Nanobody mutations against a single-stranded DNA-specific exonuclease

The target is a single-stranded DNA-specific exonuclease from Gammaproteobacteria, possibly just one domain of it. The site is a surface of beta strands and adjoining loops, mixing nonpolar, polar and charged side chains. The binder is a 126-residue nanobody. None of these designs has been made or assayed, so all structures and binding effects are predictions.

Target sequence: MLARGGQMFPEPLFDGHFRLLQQRLVGERHLKVMVEPVGGGPLLDGIAFNVDTALWPDNGVREVQLAYKLDINEFRGNRSLQIIIDNIWPI

Starting nanobody: QVQLQESGGGLVQAGGSLRLSCAASGSIYSNNLMGWYRQAPGKEREFVAGIYGPDIPPYADSVKGRFTISRDNAKNTVYLQMNSLKPEDTAVYYCAVIGLGSRFASGLPDTDKDYWGQGTQVTVSS

Backbone model:
């Protein structure tokens, strides 16, 4: 069972080591990424809100450590998974 | 397709409070960020606060502890409660709905655009 709303059932926080495959700013200050778990797994879309734009995007960064939550999005009746990145560190 | 109606700006003395409102018409999706930016004279526009699904991203450092974002659960409306206002908070405040861009891994189309309000002036006098 996944987390809901954060109050009575706090959302799980995960961490992991990822290859950073794509990155770009959206909304002027938010970093949209595509990542791949180093130890195997599916490609994941992610969003890190309100990043330091002096540090990100950084095309020299190939791998990152992430602290993140899972997020289920709905668009036109379809559901998708992405991650909400609480913290991102270059490796 | 999204229209934003802002209200609540004005002139207030330092230490005072204002509450901004932003109602969105049209479709807002779970992958949209809805919230507030501000731009002071001679400065770049900055993110202040937002709501993304069930999450509230970190506030701008300069407003933490003084500003609170909330949402009317019946409507696509967000509010920014601004307490303990300082002259440094003087700016045009913009409501925005931000599309997060394309979905690479999920395969779903994600071409949502960004939408901006006209802005509302907040002026904090000493």
């Amino acid at each position: 069972m996944l987390a809901r709303g954060g109050q009575m059932f706090p959302e799980p926080l995960f961490d992991g080591h990822f290859r950073l495959l794509q990155q770009r700013l959206v909304g002027e200050r938010h970093l949209k990424v595509m990542v791949e778990p180093v130890g195997g797994g599916p490609l994941l879309d992610g969003i890190a809100f309100n990043v330091d734009t002096a540090l990100w995007p950084d095309n020299g960064v190939r791998e990152v450590q992430l602290a993140y939550k899972l997020d289920i999005n709905e668009f036109r009746g379809n559901r998708s998974l992405q991650i909400i990145i609480d913290n991102i560190w270059p490796i | 397709q999204v229209q934003l109606q802002e209200s609540g700006g004005g002139l207030v003395q330092a230490g005072g409070s204002l509450r901004l409102s932003c109602a969105a018409s049209g479709s807002i999706y779970s992958n949209n960020l809805m919230g507030w930016y501000r731009q002071a004279p001679g400065k770049e526009r900055e993110f202040v606060a937002g709501i993304y699904g069930p999450d509230i991203p970190p506030y701008a450092d300069s407003v933490k502890g003084r500003f609170t974002i909330s949402r009317d659960n019946a409507k696509n409306t967000v509010y920014l409660q601004m307490n303990s206002l300082k002259p440094e908070d003087t700016a045009v405040y913009y409501c925005a709905v931000i599309g997060l861009g394309s979905r690479f891994a999920s395969g779903l189309p994600d071409t949502d655009k960004d939408y901006w309000g006209q802005g509302t002036q907040v002026t904090v006098s000493s």

Numbering is sequential along each chain rather than by an antibody scheme. Target residues are labelled as such, and all others belong to the binder. At the start, CDR1 reaches target His30, Phe49, Asn73 and Phe75, CDR2 meets target Phe49 and Ile84, and CDR3 runs past target Val26, Met34 and Asp45. Framework residues touch the loop at target Gly27 and Glu28. Each trial modifies the current lead, initially this design.

Trial 1, p.Tyr52Phe, scores about level with the start. In CDR2, Tyr52 lies against target Phe49 and Ile84 and hydrogen-bonds to target Asp71, Asn73 and Gln82. Phenylalanine keeps the nonpolar contacts without those bonds, while Asn31 picks up target Gln82. The hydroxyl appears dispensable here, but the starting design remains the current lead.

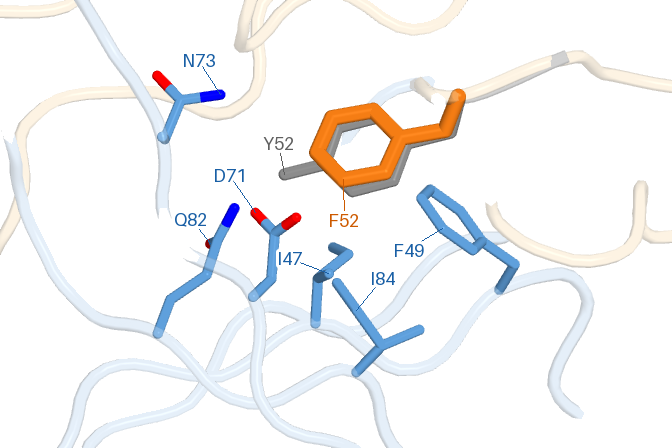
Close-up of p.Tyr52Phe near target Phe49, Asp71 and Ile84, with the old side chain gray, the new one orange and target residues blue. These views use one predicted model apiece and draw its polar contacts as dashes; a bond that most other predictions lack is treated as absent in the text.

In trial 2, p.Ala105Tyr leaves predicted binding essentially unchanged. Ala105 in CDR3 rests against target Leu43 and Leu44, its backbone bonded to target Asp45. The pose shifts, and the tyrosine instead touches target Phe75 and bonds to its backbone. One set of contacts seems to be traded for another, and the mutation is not kept.

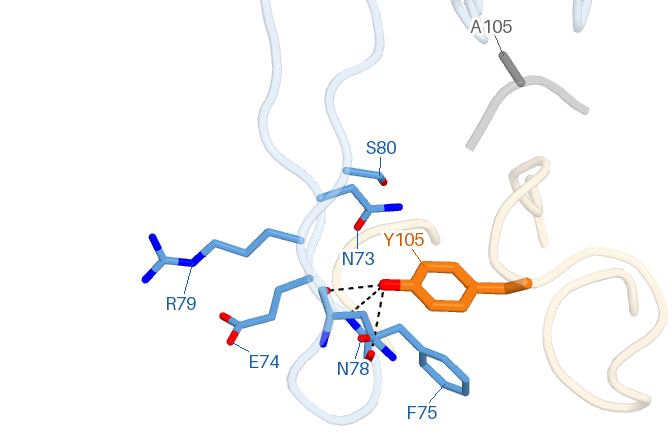
p.Ala105Tyr near target Phe75 and Asn78, with the old binder overlaid on the new pose.

Trial 3, p.Tyr29Leu + p.Leu100Glu, underperforms in silico. Leu29 in CDR1 still meets target Phe75, as the tyrosine did. In CDR3, Glu100 keeps the leucine's contact with target Ile47 and gains a backbone bond to target Arg24, but loses target Val26. A carboxylate may suit this nonpolar patch poorly, though either mutation could be responsible.

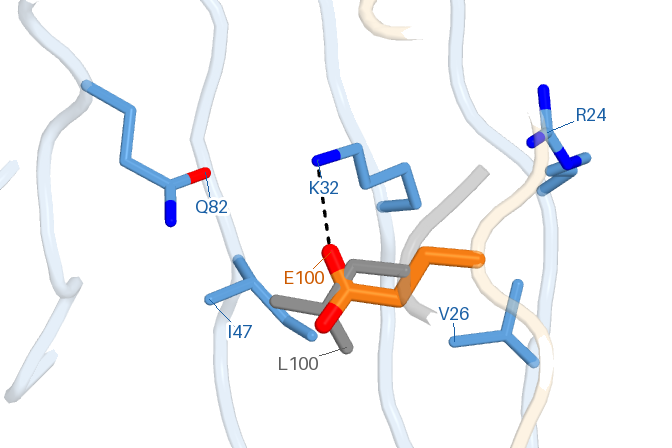
p.Leu100Glu with target Arg24, Val26 and Ile47.

With p.Phe104Ser in trial 4, predicted binding is weaker. Phe104 in CDR3 covers target Gln22 and Met34 and makes a backbone bond to target Asp45. The serine variant cannot be placed reliably on the target. Stripping nearly all the nonpolar surface from this side chain may leave the loop too little support in this design.

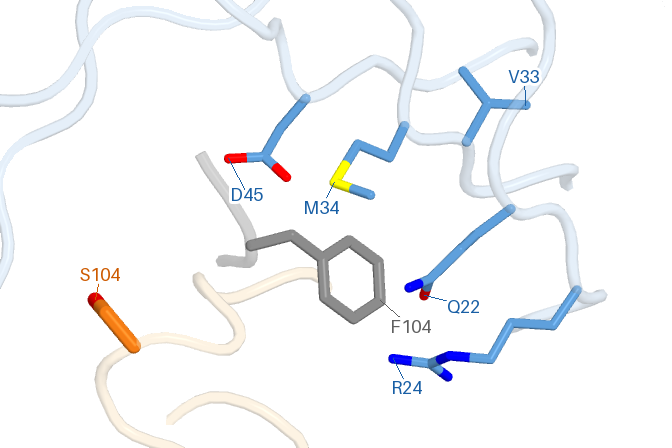
p.Phe104Ser overlaid on the earlier pose, near target Gln22, Met34 and Asp45.

Trial 5, p.Gly99Ala + p.Arg103Tyr, scores far above the starting design. Arg103 in CDR3 sits close to target Lys32, placing two positive charges together. Tyr103 instead lies across target Gln22, Lys32, Val33 and Met34, with a backbone bond to target Asp45. Gly99 grazes target Val26, whereas Ala99 has no lasting contact. Exchanging repulsion for packing is a plausible explanation, although alanine could also help by stiffening the loop. Both mutations enter the current lead.

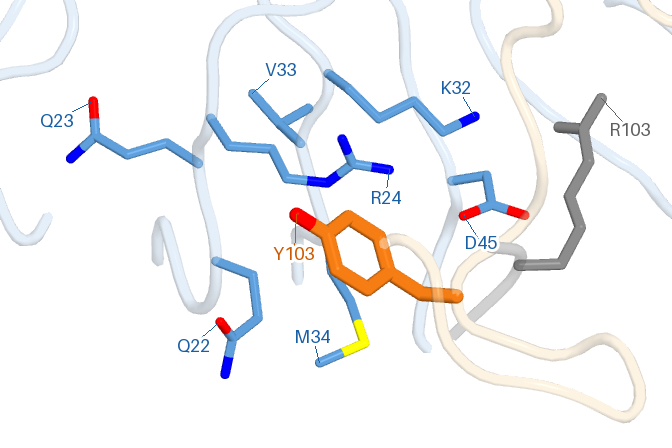
p.Arg103Tyr among target Gln22, Lys32, Val33, Met34 and Asp45.

Trial 6 makes p.Leu33Thr, and predicted binding is much weaker. Leu33 in CDR1 nestles against the rings of target His30 and Phe49. With the shorter, more polar threonine, no dependable pose emerges, suggesting that the leucine's reach and nonpolar surface help seat the nanobody.

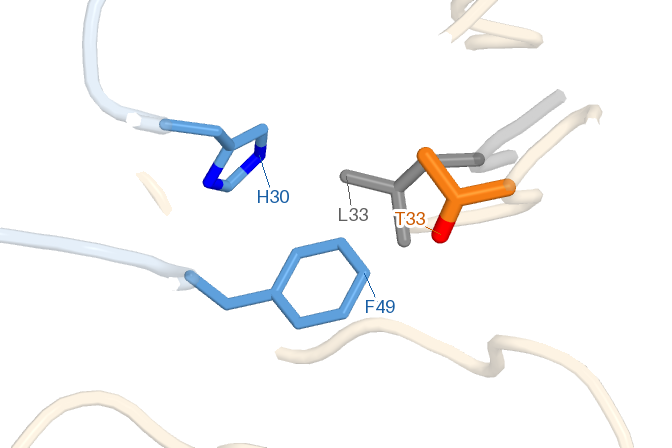
p.Leu33Thr beside target His30 and Phe49.

Trial 7, p.Leu33Arg + p.Ile98Thr + p.Asp114Val, falls far below the current lead. The nanobody adopts a different pose. Arg33 loses target His30 and Phe49, and Thr98 in CDR3 loses the isoleucine's contacts with target Val26 and Gly27. Position 114, also in CDR3, goes from brushing target Gly27 to brushing target Gln22 and Met34. Making two nonpolar contact residues polar may undo the original fit, but the individual effects are unresolved.

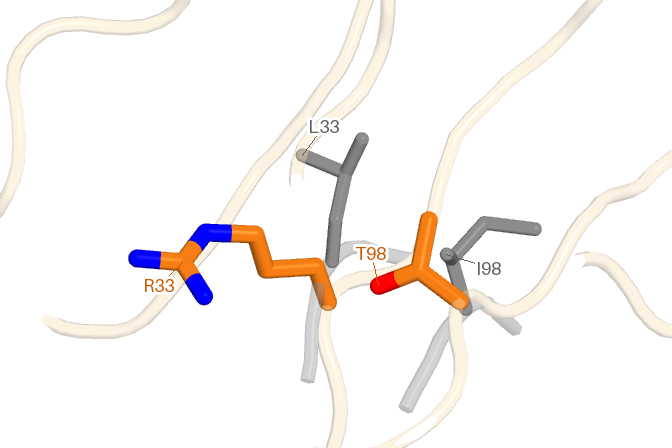
p.Leu33Arg + p.Ile98Thr with the old binder overlaid on the new pose and no target residue near enough to draw.

In trial 8, p.Leu33Ile + p.Leu100Phe + p.Pro109Asp underperforms by a wide margin in silico. Ile33 retains target His30 and Phe49. Phe100 touches target Lys32 and Ile47, where leucine touches target Ile47 and Phe49. Asp109 in CDR3 loses the proline's faint contact with target Arg24. Framework bonds also disappear, from Tyr37 to target His30 and from Glu44 and Arg45 to target Arg29. Those losses may matter, but cannot be traced to one mutation.

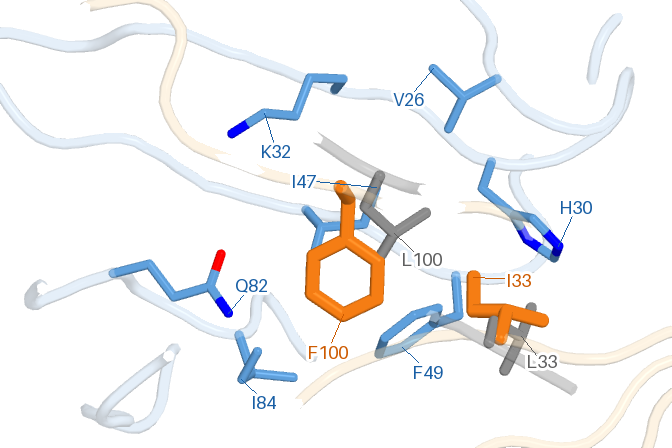
p.Leu100Phe + p.Leu33Ile near target His30, Lys32, Ile47 and Phe49.

Trial 9, p.Thr111Pro, scores below the current lead. Neither residue at this CDR3 position holds a contact with the target, so contacts do not explain the result. Proline restricts the backbone and removes its amide hydrogen, which might disturb the loop's shape.

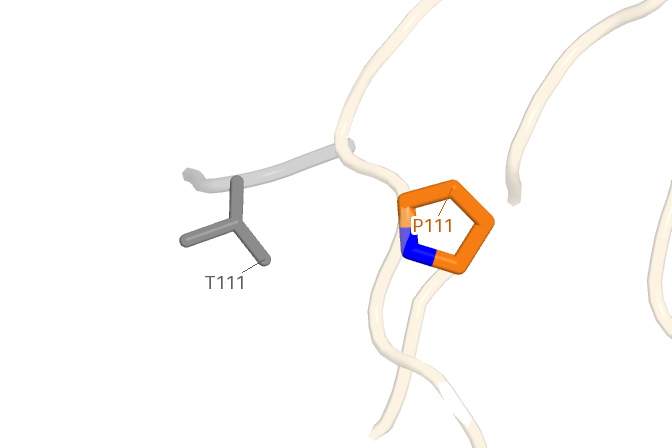
p.Thr111Pro with the old binder overlaid on the new pose and no target residue within drawing range.

For trial 10, p.Pro58Ile + p.Ser106Gly, predicted binding is about the same. Ile58 in CDR2 reaches target Phe49, which Pro58 does not, but neighbouring Pro57 lets go of that ring. Gly106 in CDR3 skims target Arg76, where serine has no regular partner. Elsewhere, Tyr52 gains a bond to target Asp71 and Asp112 loses its salt bridge to target Arg24. Gains and losses may cancel, and the current lead stands.

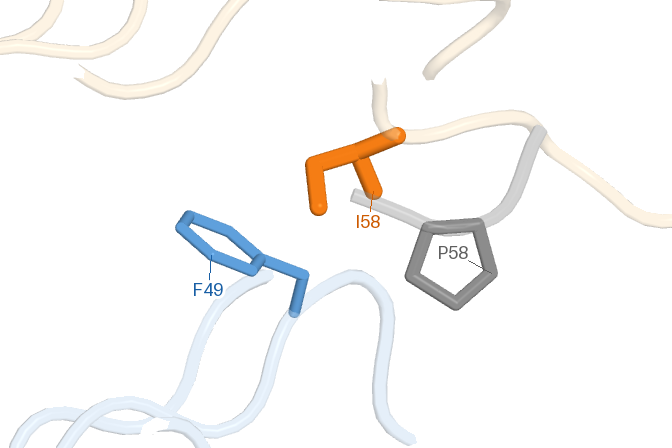
p.Pro58Ile beside target Phe49, with the old binder overlaid on the new pose.

Trial 11, p.Tyr103His + p.Gly107Ser + p.Thr111Val, performs on a par with the current lead in silico. His103 gives up the tyrosine's packing with target Lys32 and Val33, keeps target Met34 and the backbone bond to target Asp45, and adds hydrogen bonds to target Gln22 and Asp45. Polar contacts may compensate for the smaller ring. Ser107 in CDR3 loses the glycine's light touch on target Arg76, and position 111 stays off the target. None is retained.

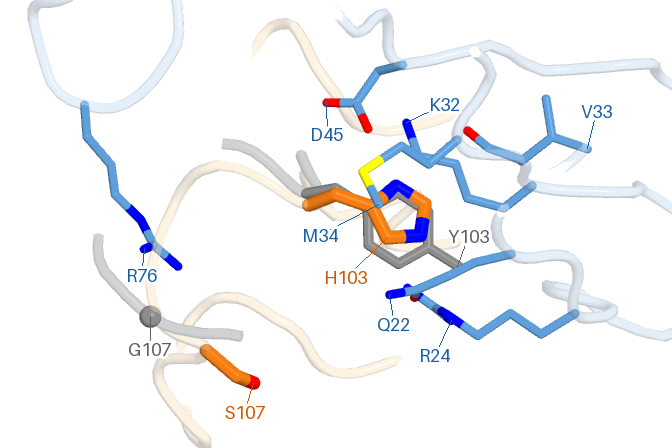
p.Tyr103His + p.Gly107Ser with target Gln22, Met34, Asp45 and Arg76.

Trial 12, p.Pro58Ile + p.Phe104Thr + p.Asp114Glu, outperforms the current lead in silico. Ile58 again takes over target Phe49 from Pro57. Thr104 loses the phenylalanine's contact with target Met34 but keeps target Leu43 and Leu44 and hydrogen-bonds to target Asp45 and Ser80. Unlike the serine in trial 4, it has a methyl group and sits beside Tyr103, and either difference could matter. Glu114, longer than aspartate, reaches the backbone of target Gly27 to form a hydrogen bond. Credit cannot be divided, and all three mutations are carried forward.

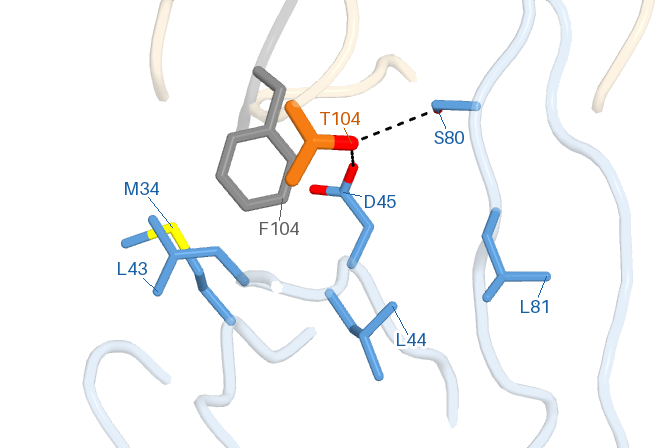
p.Phe104Thr among target Leu43, Leu44, Asp45 and Ser80.

Trial 13 applies p.Tyr103His alone and scores much the same as the current lead. Both rings touch target Met34 and preserve the backbone bond to target Asp45, and histidine adds a bond to target Gln22. This supports the idea that either ring suits a spot near target Lys32, as both are usually uncharged. Tyr103 stays.

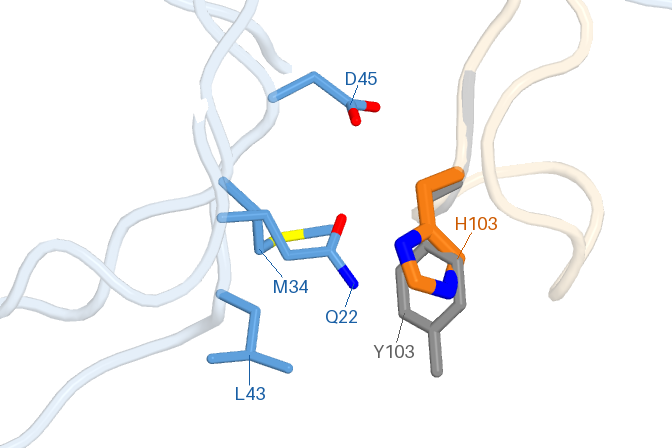
p.Tyr103His near target Gln22, Met34 and Asp45.

Under p.Leu33Ser + p.Ile58Phe + p.Asp110Pro in trial 14, predicted binding is far weaker. In the current lead, Leu33 meets target His30 and Phe49, Ile58 shares target Phe49, and Asp110 in CDR3 forms a salt bridge with target Arg24. The variant has no trustworthy pose. A small polar residue at position 33 echoes trial 6, though the bulkier Phe58 and the lost charge could contribute.

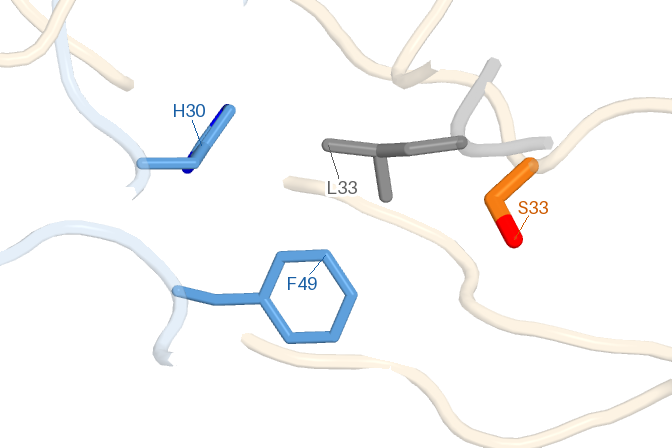
p.Leu33Ser overlaid on the earlier pose, beside target His30 and Phe49.

Trial 15, p.Asn31Thr, scores below the current lead. The amide of Asn31 in CDR1 hydrogen-bonds to target Asn73 and Gln82, while threonine merely rests against target Asn73. In CDR3, Gly101 loses its backbone bond to target Asn73, and Ser102 loses target Phe75 and Ser80. New packing elsewhere does not make up the difference, suggesting that the longer amide supports a local polar network.

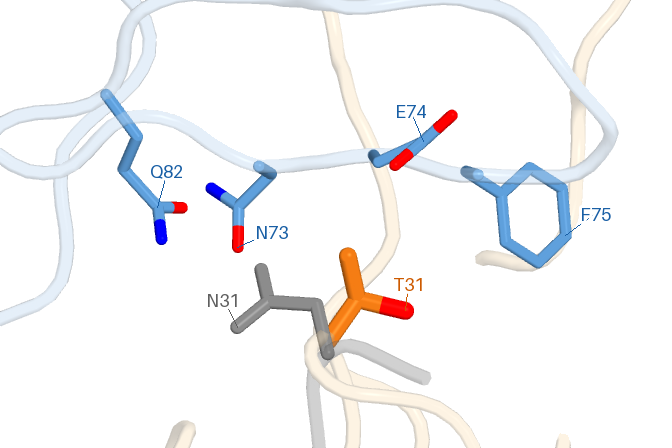
p.Asn31Thr with target Asn73 and Gln82.

In trial 16, p.Tyr29Lys + p.Leu33Ile + p.Thr111Gln gives weaker predicted binding. Tyr29 and Thr111 both contact target Phe75 in the current lead, but Lys29 only grazes it and Gln111 leaves it. Ser102 loses it too, and Asn31 and Gly101 lose their bonds to target Asn73. Ile33 again keeps target His30 and Phe49. Uncovering the target's Phe75 ring is a possible cause, though an effect of isoleucine cannot be excluded.

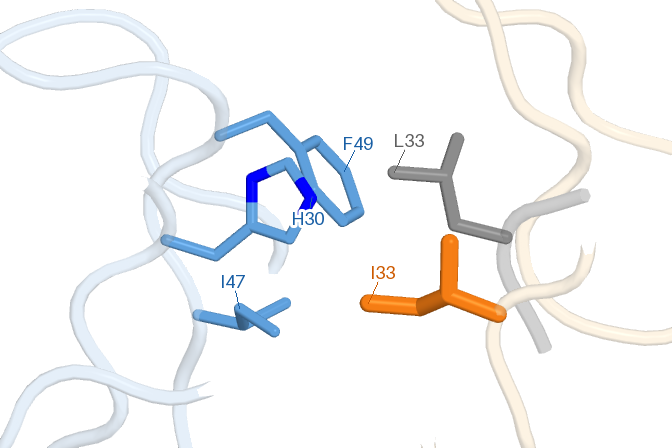
p.Leu33Ile near target His30, Ile47 and Phe49.

Trial 17, p.Asn31Ser + p.Tyr52Leu, underperforms the current lead in silico. Ser31 hardly reaches target Asn73 and makes neither of the asparagine's hydrogen bonds. Leu52 keeps target Phe49 and Ile84 but cannot bond to target Asp71 and Gln82. Gly101 and Ser102 lose the same contacts as in trial 15, which points toward position 31, although losing the ring at 52 may add to the cost.

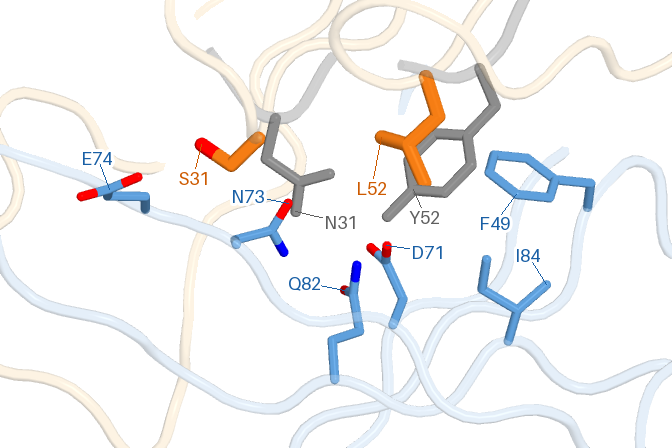
p.Tyr52Leu + p.Asn31Ser with target Phe49, Asp71, Asn73, Gln82 and Ile84.

With p.Leu100Phe in trial 18, predicted binding is stronger. Leu100 here touches only target Ile47, whereas phenylalanine spans target Val26, His30, Lys32, Ile47 and Phe49. The larger ring probably fills this mostly nonpolar patch better, outweighing lost bonds from Asn31 to target Gln82 and from Tyr52 to target Asp71. The drop in trial 8 may therefore reflect its companion mutations or the earlier background. Phe100 joins the current lead.

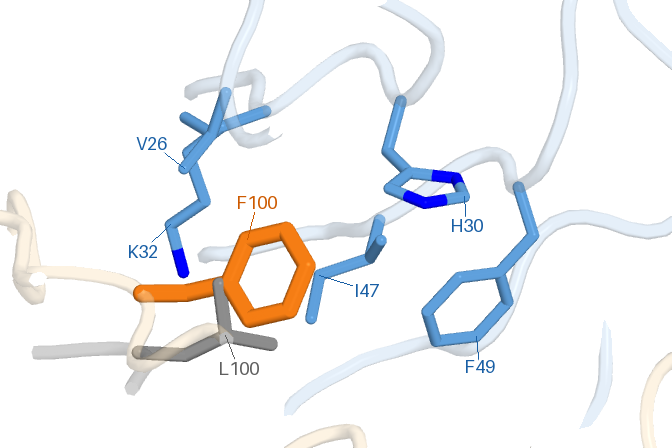
p.Leu100Phe among target Val26, His30, Lys32, Ile47 and Phe49.

Trial 19, p.Gly107Leu + p.Glu114Leu, scores far below the current lead. Gly107 makes a backbone bond to target Asn78, and Glu114 bonds to the backbone of target Gly27. With both leucines, the complex cannot be modelled with confidence. Leucine at 114 has no polar side-chain group to offer, and at 107 it may crowd the loop, but the two effects are not separated.

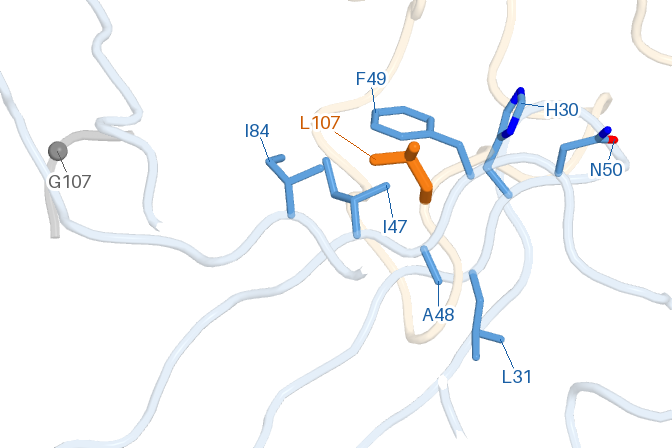
p.Gly107Leu overlaid on the earlier pose, with target His30, Ile47, Phe49 and Asn50.

The best design overall is that of trial 18, carrying p.Pro58Ile + p.Gly99Ala + p.Leu100Phe + p.Arg103Tyr + p.Phe104Thr + p.Asp114Glu. Its interface is modelled with confidence, and its predicted binding is far stronger than that of the start.

Final nanobody: QVQLQESGGGLVQAGGSLRLSCAASGSIYSNNLMGWYRQAPGKEREFVAGIYGPDIPIYADSVKGRFTISRDNAKNTVYLQMNSLKPEDTAVYYCAVIAFGSYTASGLPDTDKEYWGQGTQVTVSS

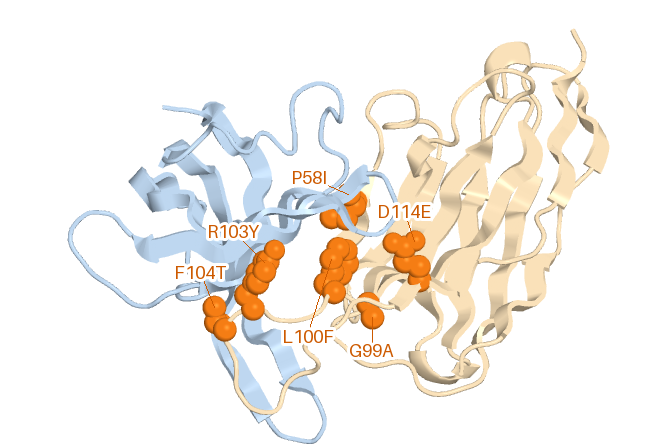
The whole final complex, with the target pale blue, the binder pale orange and side chains that differ from the start as orange spheres.

Against this target, the predictions favor nonpolar cover for the patch around target Val26, His30, Ile47 and Phe49. That means leucine at binder position 33 and phenylalanine at 100, supported by Ile58, Ile98 and a ring at 52, whose hydroxyl seems optional. They also favor an uncharged ring at 103, tyrosine or histidine, near target Lys32 and Met34, with the CDR3 backbone bonded to target Asp45.

Around that core, the preferred design has Asn31 bonded to target Asn73, Tyr29 against target Phe75, and a flexible Gly107. Thr104 bonds to target Asp45 and Glu114 to target Gly27, although these two are favored only as part of a combination. Framework residues Tyr37, Glu44 and Arg45 hold the stretch from target Gly27 to His30 through hydrogen bonds and salt bridges.

The predictions argue against small or polar residues at 33, a shorter side chain at 31, proline at 111 and, on the starting background, serine at 104. On evidence from combined mutations only, they also disfavor a positive charge at 103, a negative charge at 100, and leucines together at 107 and 114.